Editing an antibody against a bacterial DUF1858 protein

The target is a bacterial DUF1858 domain-containing protein: MIRKEMKIEDVLRKFPQTVAVFQRFGIDCADCQLSQYEDLEHGAKVHKIHLETLLKGLNDSLKT

The starting antibody Fv, with heavy (H:) and light (L:) chains each numbered sequentially: VH: EVKLEESGGGLVQPGGSMKLSCVASGFSFSLRVMNWVRQSPEKGLEWVAEIGISAVPGGTHYAESVKGRFTISRDDSKSSVYLQMNNLRPEDTGIYYCTRGLGSRRAYWGQGTLVTVSA VL: DIVLTQSPASLAVSLGQRATISCRASESVSEGDVSFMNWFQQKPGQPPKLLIYSASNLGSGVPARFSGSGSGTDFSLNIHPMEEDDIAMYFCQQNGGYPRTFGGGTKLEIK

Structure prediction before any mutation:
Amino acid sequence: MIRKEMKIEDVLRKFPQTVAVFQRFGIDCADCQLSQYEDLEHGAKVHKIHLETLLKGLNDSLKT
Amino acid sequence: EVKLEESGGGLVQPGGSMKLSCVASGFSFSLRVMNWVRQSPEKGLEWVAEIGISAVPGGTHYAESVKGRFTISRDDSKSSVYLQMNNLRPEDTGIYYCTRGLGSRRAYWGQGTLVTVSA
Amino acid sequence: DIVLTQSPASLAVSLGQRATISCRASESVSEGDVSFMNWFQQKPGQPPKLLIYSASNLGSGVPARFSGSGSGTDFSLNIHPMEEDDIAMYFCQQNGGYPRTFGGGTKLEIK
């Protein structure tokens, strides 16, 4: 389960299906050096994206 | 600097085939979902196809009008995305754009390549 | 398919005034508090350029005189104050579902 404290880079590495979700939400930090230090809560704030909606989208992508 | 360069367009007769290429630089291509979008005066902007990252199978999506005729593919070692177009029709005529992120904050579109399908 | 209907098809606005372009979706393009509606600007001979993503967020390097609003099915792009550099075609685009779709466009001119 993906949680707000998890680092964006770790989420992308552990759950590659989340790449398309991040892009759909407008988050382009896959190439950003700071993505390895930024957690989902901080990233959502910086990108002005509703955190709970983002977390739901990310976790839904894990359902197979 | 991000660059997307499309190529392979030109004149083709109905029923013919053509393969478009898009070469990317300036970003981690293997970590990006890529799209083809076409534009014509008659139909405006039309999304054509999407390809997900190679690590995630089943990430291809097509517009209904091109399903079964067009195939999107990628070669991460060449930072390239391709569009194989078969059984071309006059309504496929347009400028074809390669895009990184259709509506993400840093979305980027190439300059496009013209495809003309005419007898 | 989610059909996007833009209005008006053409708009002339005096310099310094407000331009408002509407986009209506045939189905909701929102999930929770996020709306997957984007706006693009296109000048002759150029590819489209992103202006607004997720209904109201400015794209990279986009001036603050552009703003977006709306949710669900009804969305607007506002330009205030109108400048000569804003003469272009404007398109809405949705990532709410597959296929991805665009509006028919709005031509914006100086009055």

All structures and changes in binding here come from computation, and none has been measured.

1. The first candidate is H:S28R + L:F36M + L:S54K. H:Ser28 has no steady contact, L:Phe36 rests against the target's Arg24 and Phe25, and L:Ser54 grazes Phe25. Predicted affinity falls sharply. The complex cannot be placed reliably, and no single edit can be blamed.

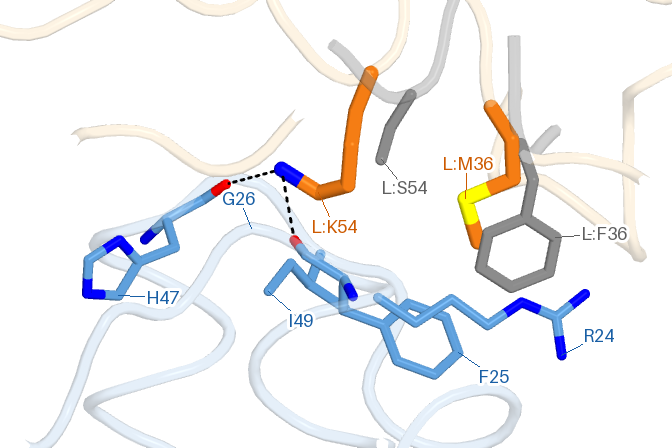
L:S54K and L:F36M, with old side chains in gray, new ones in orange, and target residues Arg24, Phe25, Gly26, His47 and Ile49 in blue. Each close-up shows one of several predicted models, with close polar atoms joined by dashes; a bond that most other predictions lack is treated as absent in the text.

2. Next comes H:F27L + H:L31Y + H:V56I. H:Phe27 makes no lasting contact, H:Leu31 brushes Val19, Gln23 and Ala30, and H:Val56 lies against Pro16 and Gln17. This is a much poorer predicted binder. Two side chains grow at the interface, so crowding is possible, but there is no dependable structure to check.

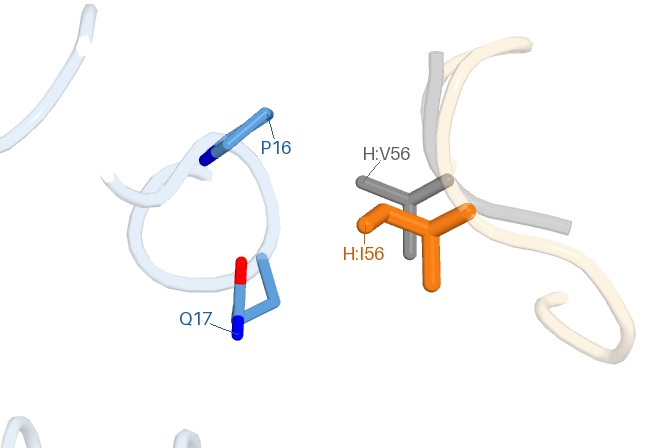
H:V56I beside the target's Pro16 and Gln17.

3. H:R32L + L:E31L + L:N57T replaces two salt-bridging residues: H:Arg32 pairs with the target's Asp28, and L:Glu31 with Arg24. L:Asn57 only skims His47, Lys48 and Ile49. Predicted affinity decreases, and the binding mode becomes uncertain. Losing a charge pair may matter, though the three edits cannot be separated.

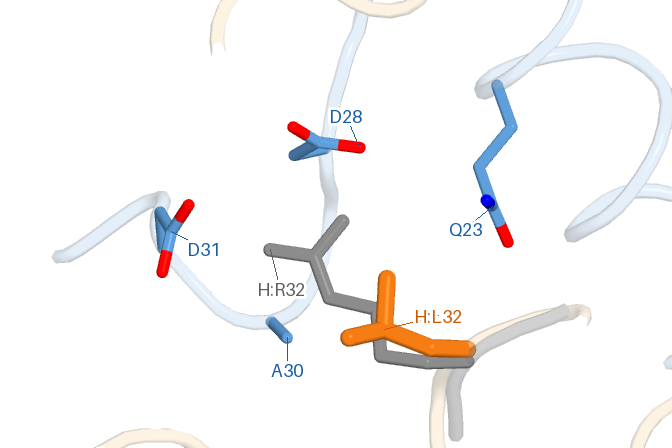
H:R32L with the target's Gln23, Asp28, Ala30 and Asp31.

4. H:S104K changes a serine in the third heavy-chain loop (CDR-H3) that sits against Gln23 and Gly26 and hydrogen-bonds to Asp28. Predicted affinity falls steeply, leaving no trustworthy pose. Lysine might seem a natural partner for Asp28, but its long, charged side chain may fit badly in a loop already holding H:Arg105 and H:Arg106.

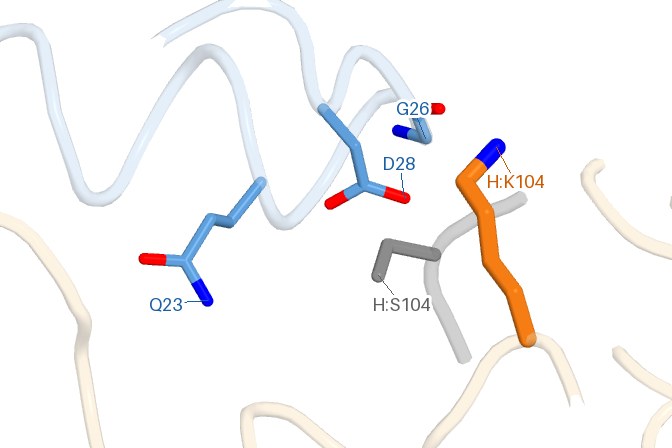
H:S104K laid onto the earlier design's pose, near the target's Gln23, Gly26 and Asp28.

5. H:V33H alters a CDR-H1 valine that presses on Ala20 and Gln23 of a target helix and hydrogen-bonds to Gln23 through its backbone. The candidate is a far poorer predicted binder, with no settled arrangement. A rigid, polar ring probably suits this spot less well than an aliphatic side chain.

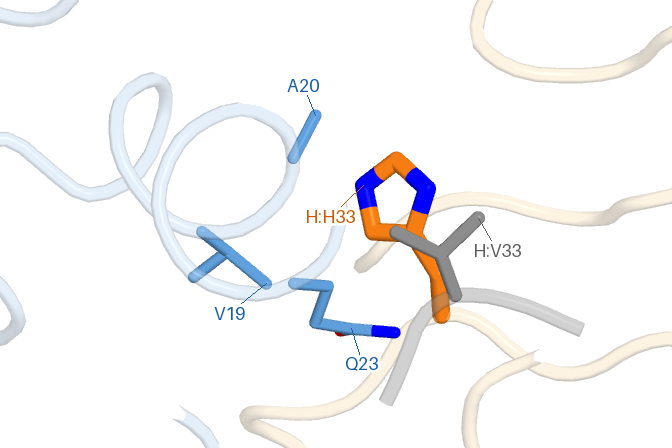
H:V33H against the target's Val19, Ala20 and Gln23.

6. In H:A55G + H:R105K + L:Y53W, the old alanine touches Pro16, the arginine's backbone hydrogen-bonds to Gly26 and Asp28, and the framework tyrosine leans on Gly26. Predicted affinity decreases greatly. Without a reliable complex, lost packing, a disturbed loop and tryptophan's bulk all remain possible causes.

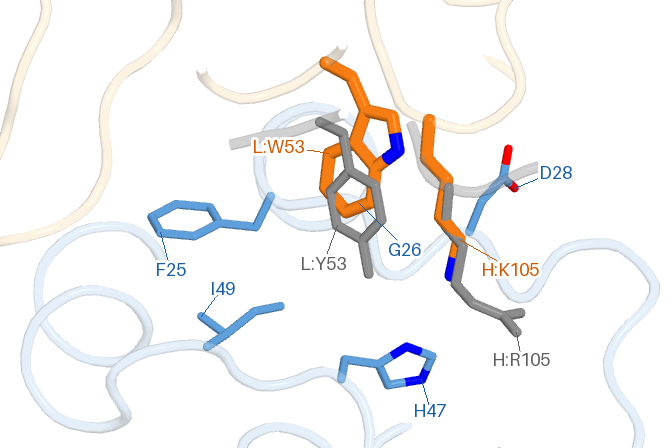
H:R105K and L:Y53W with the target's Phe25, Gly26, Asp28, His47 and Ile49.

7. H:L31H edits the leucine that lightly touches Val19, Gln23 and Ala30. Predicted affinity is essentially unchanged, and the starting design remains the current lead. Histidine just brushes Val19, suggesting that this position contributes little at this stage.

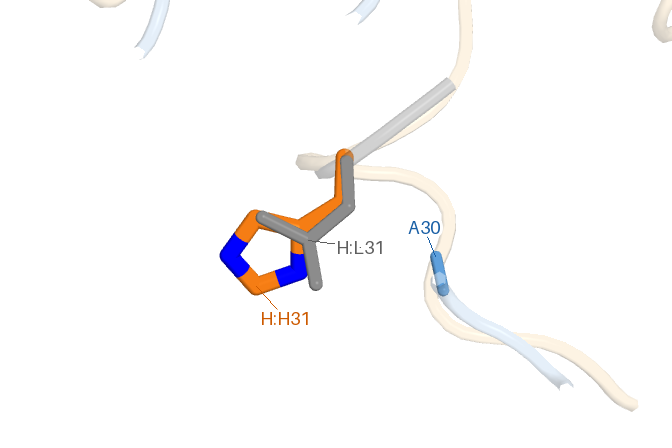
H:L31H near the target's Ala30.

8. H:S28R + H:G52D + H:S104V changes two residues without steady contacts, plus the serine that meets Gln23, Gly26 and Asp28. Predicted affinity rises, and all three edits enter the current lead. H:Arg28 forms a salt bridge with Glu9 and a hydrogen bond to the Ala30 backbone. H:Val104 nestles against Gln23, Gly26 and Asp28, while H:Asp52 barely reaches Ala20. The new charge pair and packing plausibly outweigh the hydrogen bonds to Asp28 lost at H:104 and H:105, but the credit belongs to the set.

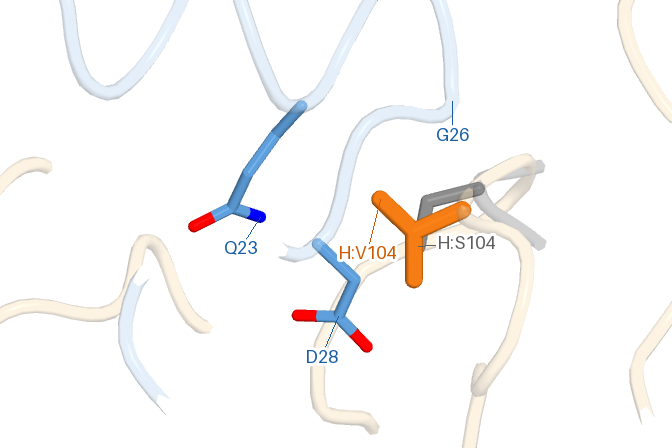
H:S104V with the target's Gln23, Gly26 and Asp28.

9. L:S54K is tried alone. In the current lead, this CDR-L2 serine hydrogen-bonds to the backbone of Phe25. The result is a much poorer predicted binder whose position on the target is unresolved. In these surroundings, lysine may break the serine's short bond without finding a replacement.

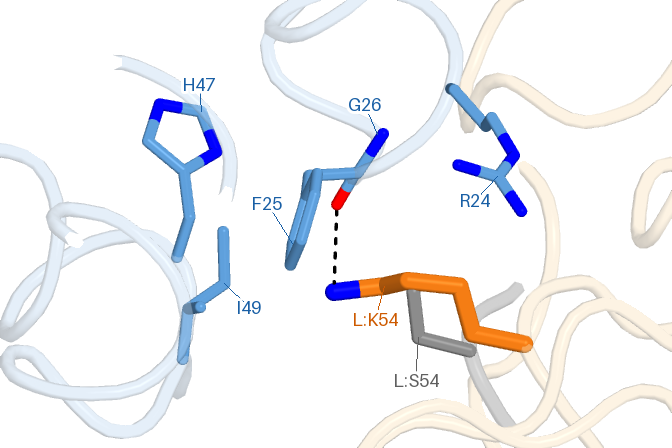
L:S54K among the target's Arg24, Phe25, Gly26, His47 and Ile49.

10. L:F36M, also alone, replaces the CDR-L1 ring lying on Arg24 and Phe25. Predicted affinity falls. Methionine keeps both contacts, but the backbones of L:Asn95 and L:Gly96 lose their hydrogen bonds to Arg24. L:Tyr53 gains one to His47, and L:Asp33 now bonds to Thr53 through its side chain instead of its backbone. The weaker hold on Arg24 may be the cost in this background.

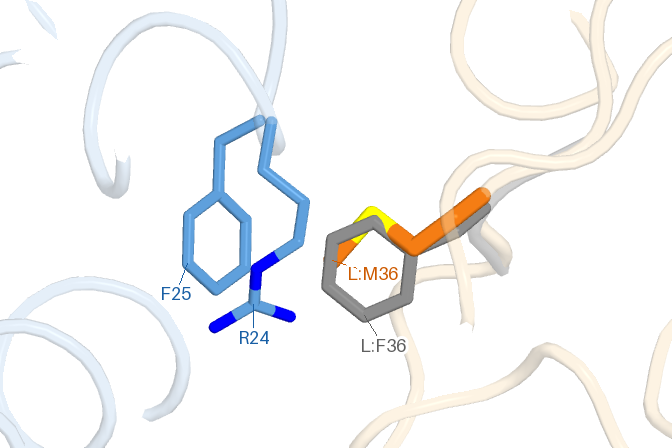
L:F36M against the target's Arg24 and Phe25.

11. H:R32A removes an arginine that by now forms salt bridges with both Asp28 and Asp31. Predicted affinity increases, making this the current lead. Alanine only grazes Gln23 and Ala30, but H:Phe27 and H:Arg28 now close onto Ala30, and H:Arg28 makes a backbone-to-backbone hydrogen bond with it. Removing the charged side chain seems to let CDR-H1 settle more snugly, which may be worth more than the salt bridges.

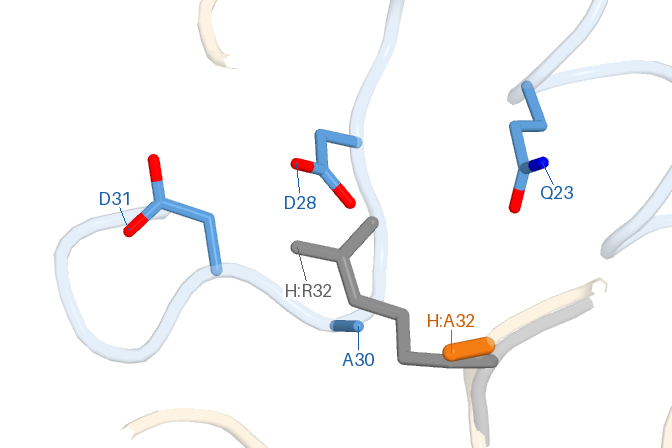
H:R32A with the target's Gln23, Asp28, Ala30 and Asp31.

12. H:A32M + L:F36M + L:Y98F edits that lightly touching alanine, the phenylalanine on Arg24 and Phe25, and a tyrosine with no steady contact. This is a better predicted binder and becomes the current lead. H:Met32 packs against Gln23 and Ala30, although H:Phe27 lets go of Ala30. L:Met36 retains its two partners, and L:Phe98 still has none. Nearby, L:Glu31 gains contact with Phe25, and L:Asp33 rearranges its hydrogen bonds to His50 and Thr53. Since L:F36M was unfavorable alone, either its companions compensate or its effect depends on its surroundings.

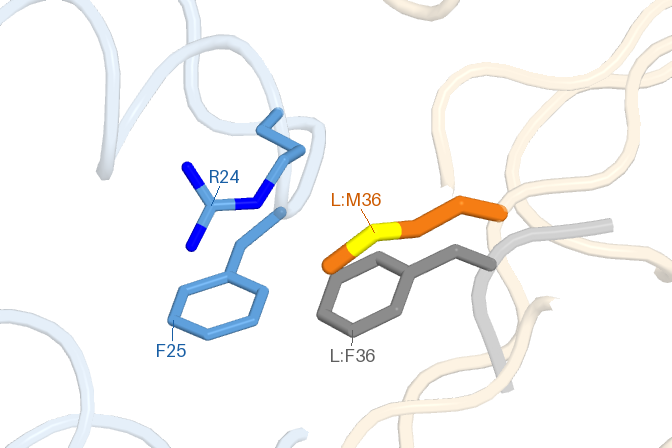
L:F36M beside the target's Arg24 and Phe25.

13. H:V33H + H:V56T + L:M36Y changes three nonpolar residues, which cover Ala20 and Gln23, Pro16 and Gln17, and Arg24 and Phe25, respectively. Predicted affinity falls a long way, and no convincing complex emerges. H:V33H is a suspect, given its earlier result alone, but all three edits add polar groups to packed sites.

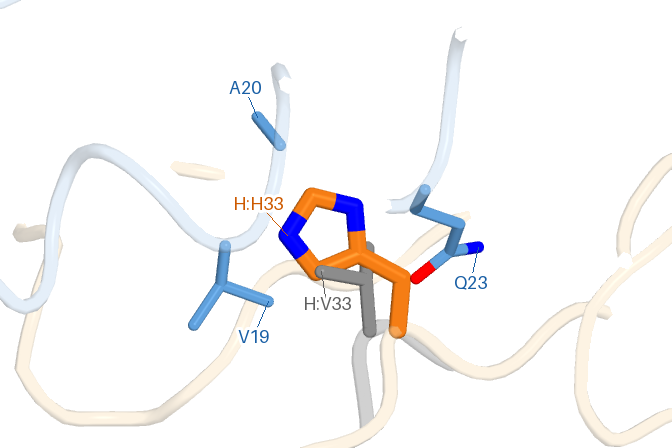
H:V33H near the target's Val19, Ala20 and Gln23.

14. H:M32Q + H:V33L + H:V104H replaces the methionine on Gln23 and Ala30, the valine on Ala20 and Gln23, and the valine on Gln23, Gly26 and Asp28. Predicted affinity holds about level, so the current lead stays. H:Gln32 hydrogen-bonds to Gln23 and still touches Ala30. H:Leu33 extends to Val19 but lacks the backbone bond to Gln23, and H:His104 keeps the valine's partners. Gains and losses may cancel, and size alone does not appear to be the limit at H:33 or H:104.

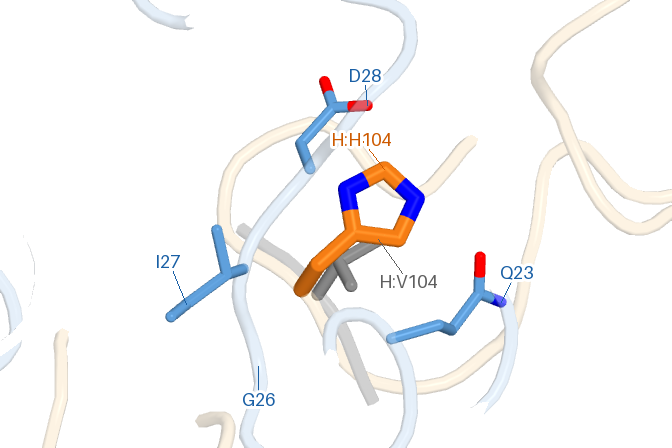
H:V104H with the target's Gln23, Gly26, Ile27 and Asp28.

15. L:S54K returns, now replacing a serine that only skims Phe25 and Gly26. Predicted affinity rises, and the edit joins the current lead. Lysine hydrogen-bonds to the backbones of Phe25 and His47 and lies along Phe25 and Gly26, while H:Phe27 regains Ala30. Its amino group suits backbone carbonyl oxygens, and this time there is no serine hydrogen bond to give up. The edits adopted since candidate 9 may have repositioned the loop, though the contacts do not fully explain the reversal.

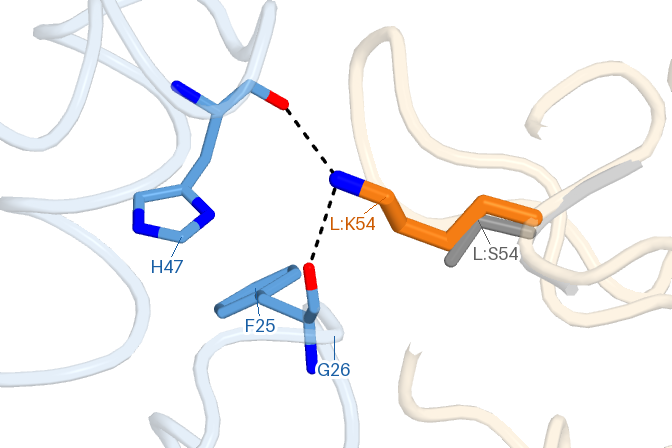
L:S54K with the target's Phe25, Gly26 and His47.

Candidate 15 is the best design overall, a far better predicted binder than the start, with a confidently modelled interface. It carries H:S28R + H:R32M + H:G52D + H:S104V + L:F36M + L:S54K + L:Y98F.

Its sequence is: VH: EVKLEESGGGLVQPGGSMKLSCVASGFRFSLMVMNWVRQSPEKGLEWVAEIDISAVPGGTHYAESVKGRFTISRDDSKSSVYLQMNNLRPEDTGIYYCTRGLGVRRAYWGQGTLVTVSA VL: DIVLTQSPASLAVSLGQRATISCRASESVSEGDVSMMNWFQQKPGQPPKLLIYKASNLGSGVPARFSGSGSGTDFSLNIHPMEEDDIAMYFCQQNGGFPRTFGGGTKLEIK

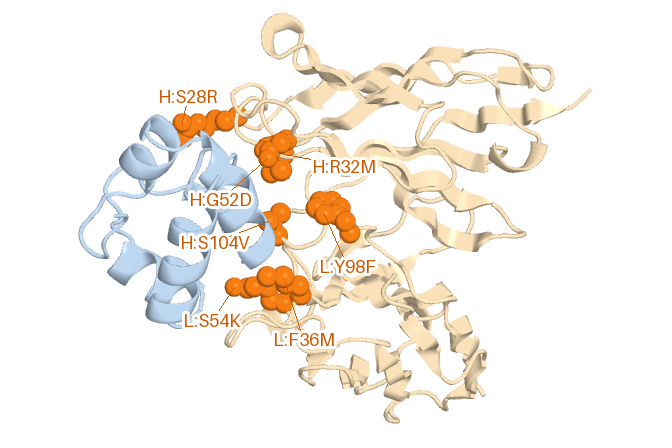
The final complex, with the target in pale blue, the binder in pale orange and side chains that differ from the start as orange spheres.

The predictions favor mostly nonpolar packing along the target from Pro16 to Gly26. H:Ile53, H:Ala55 and H:Val56 cover Pro16, an aliphatic residue at H:33 covers Ala20 and Gln23, and an uncharged one at H:104 sits over Gly26. L:Val34 and L:Met36 meet Phe25. Around Ala30, a close-fitting CDR-H1 with an uncharged residue at H:32 is preferred.

Complementary charges surround this packing: H:Arg28 with Glu9, H:Arg100 with Asp28, H:Arg106 with Asp31, and L:Glu31 with Arg24. L:Asp33 supplies hydrogen bonds to His50 and Thr53, and L:Lys54 to the target backbone.

The predictions argue against histidine at H:33, lysine at H:104, and keeping arginine at H:32 merely for its salt bridges. They favor lysine at L:54 and methionine at L:36 only in the company of other edits, so a substitution rejected once can be worth retrying after the interface has changed.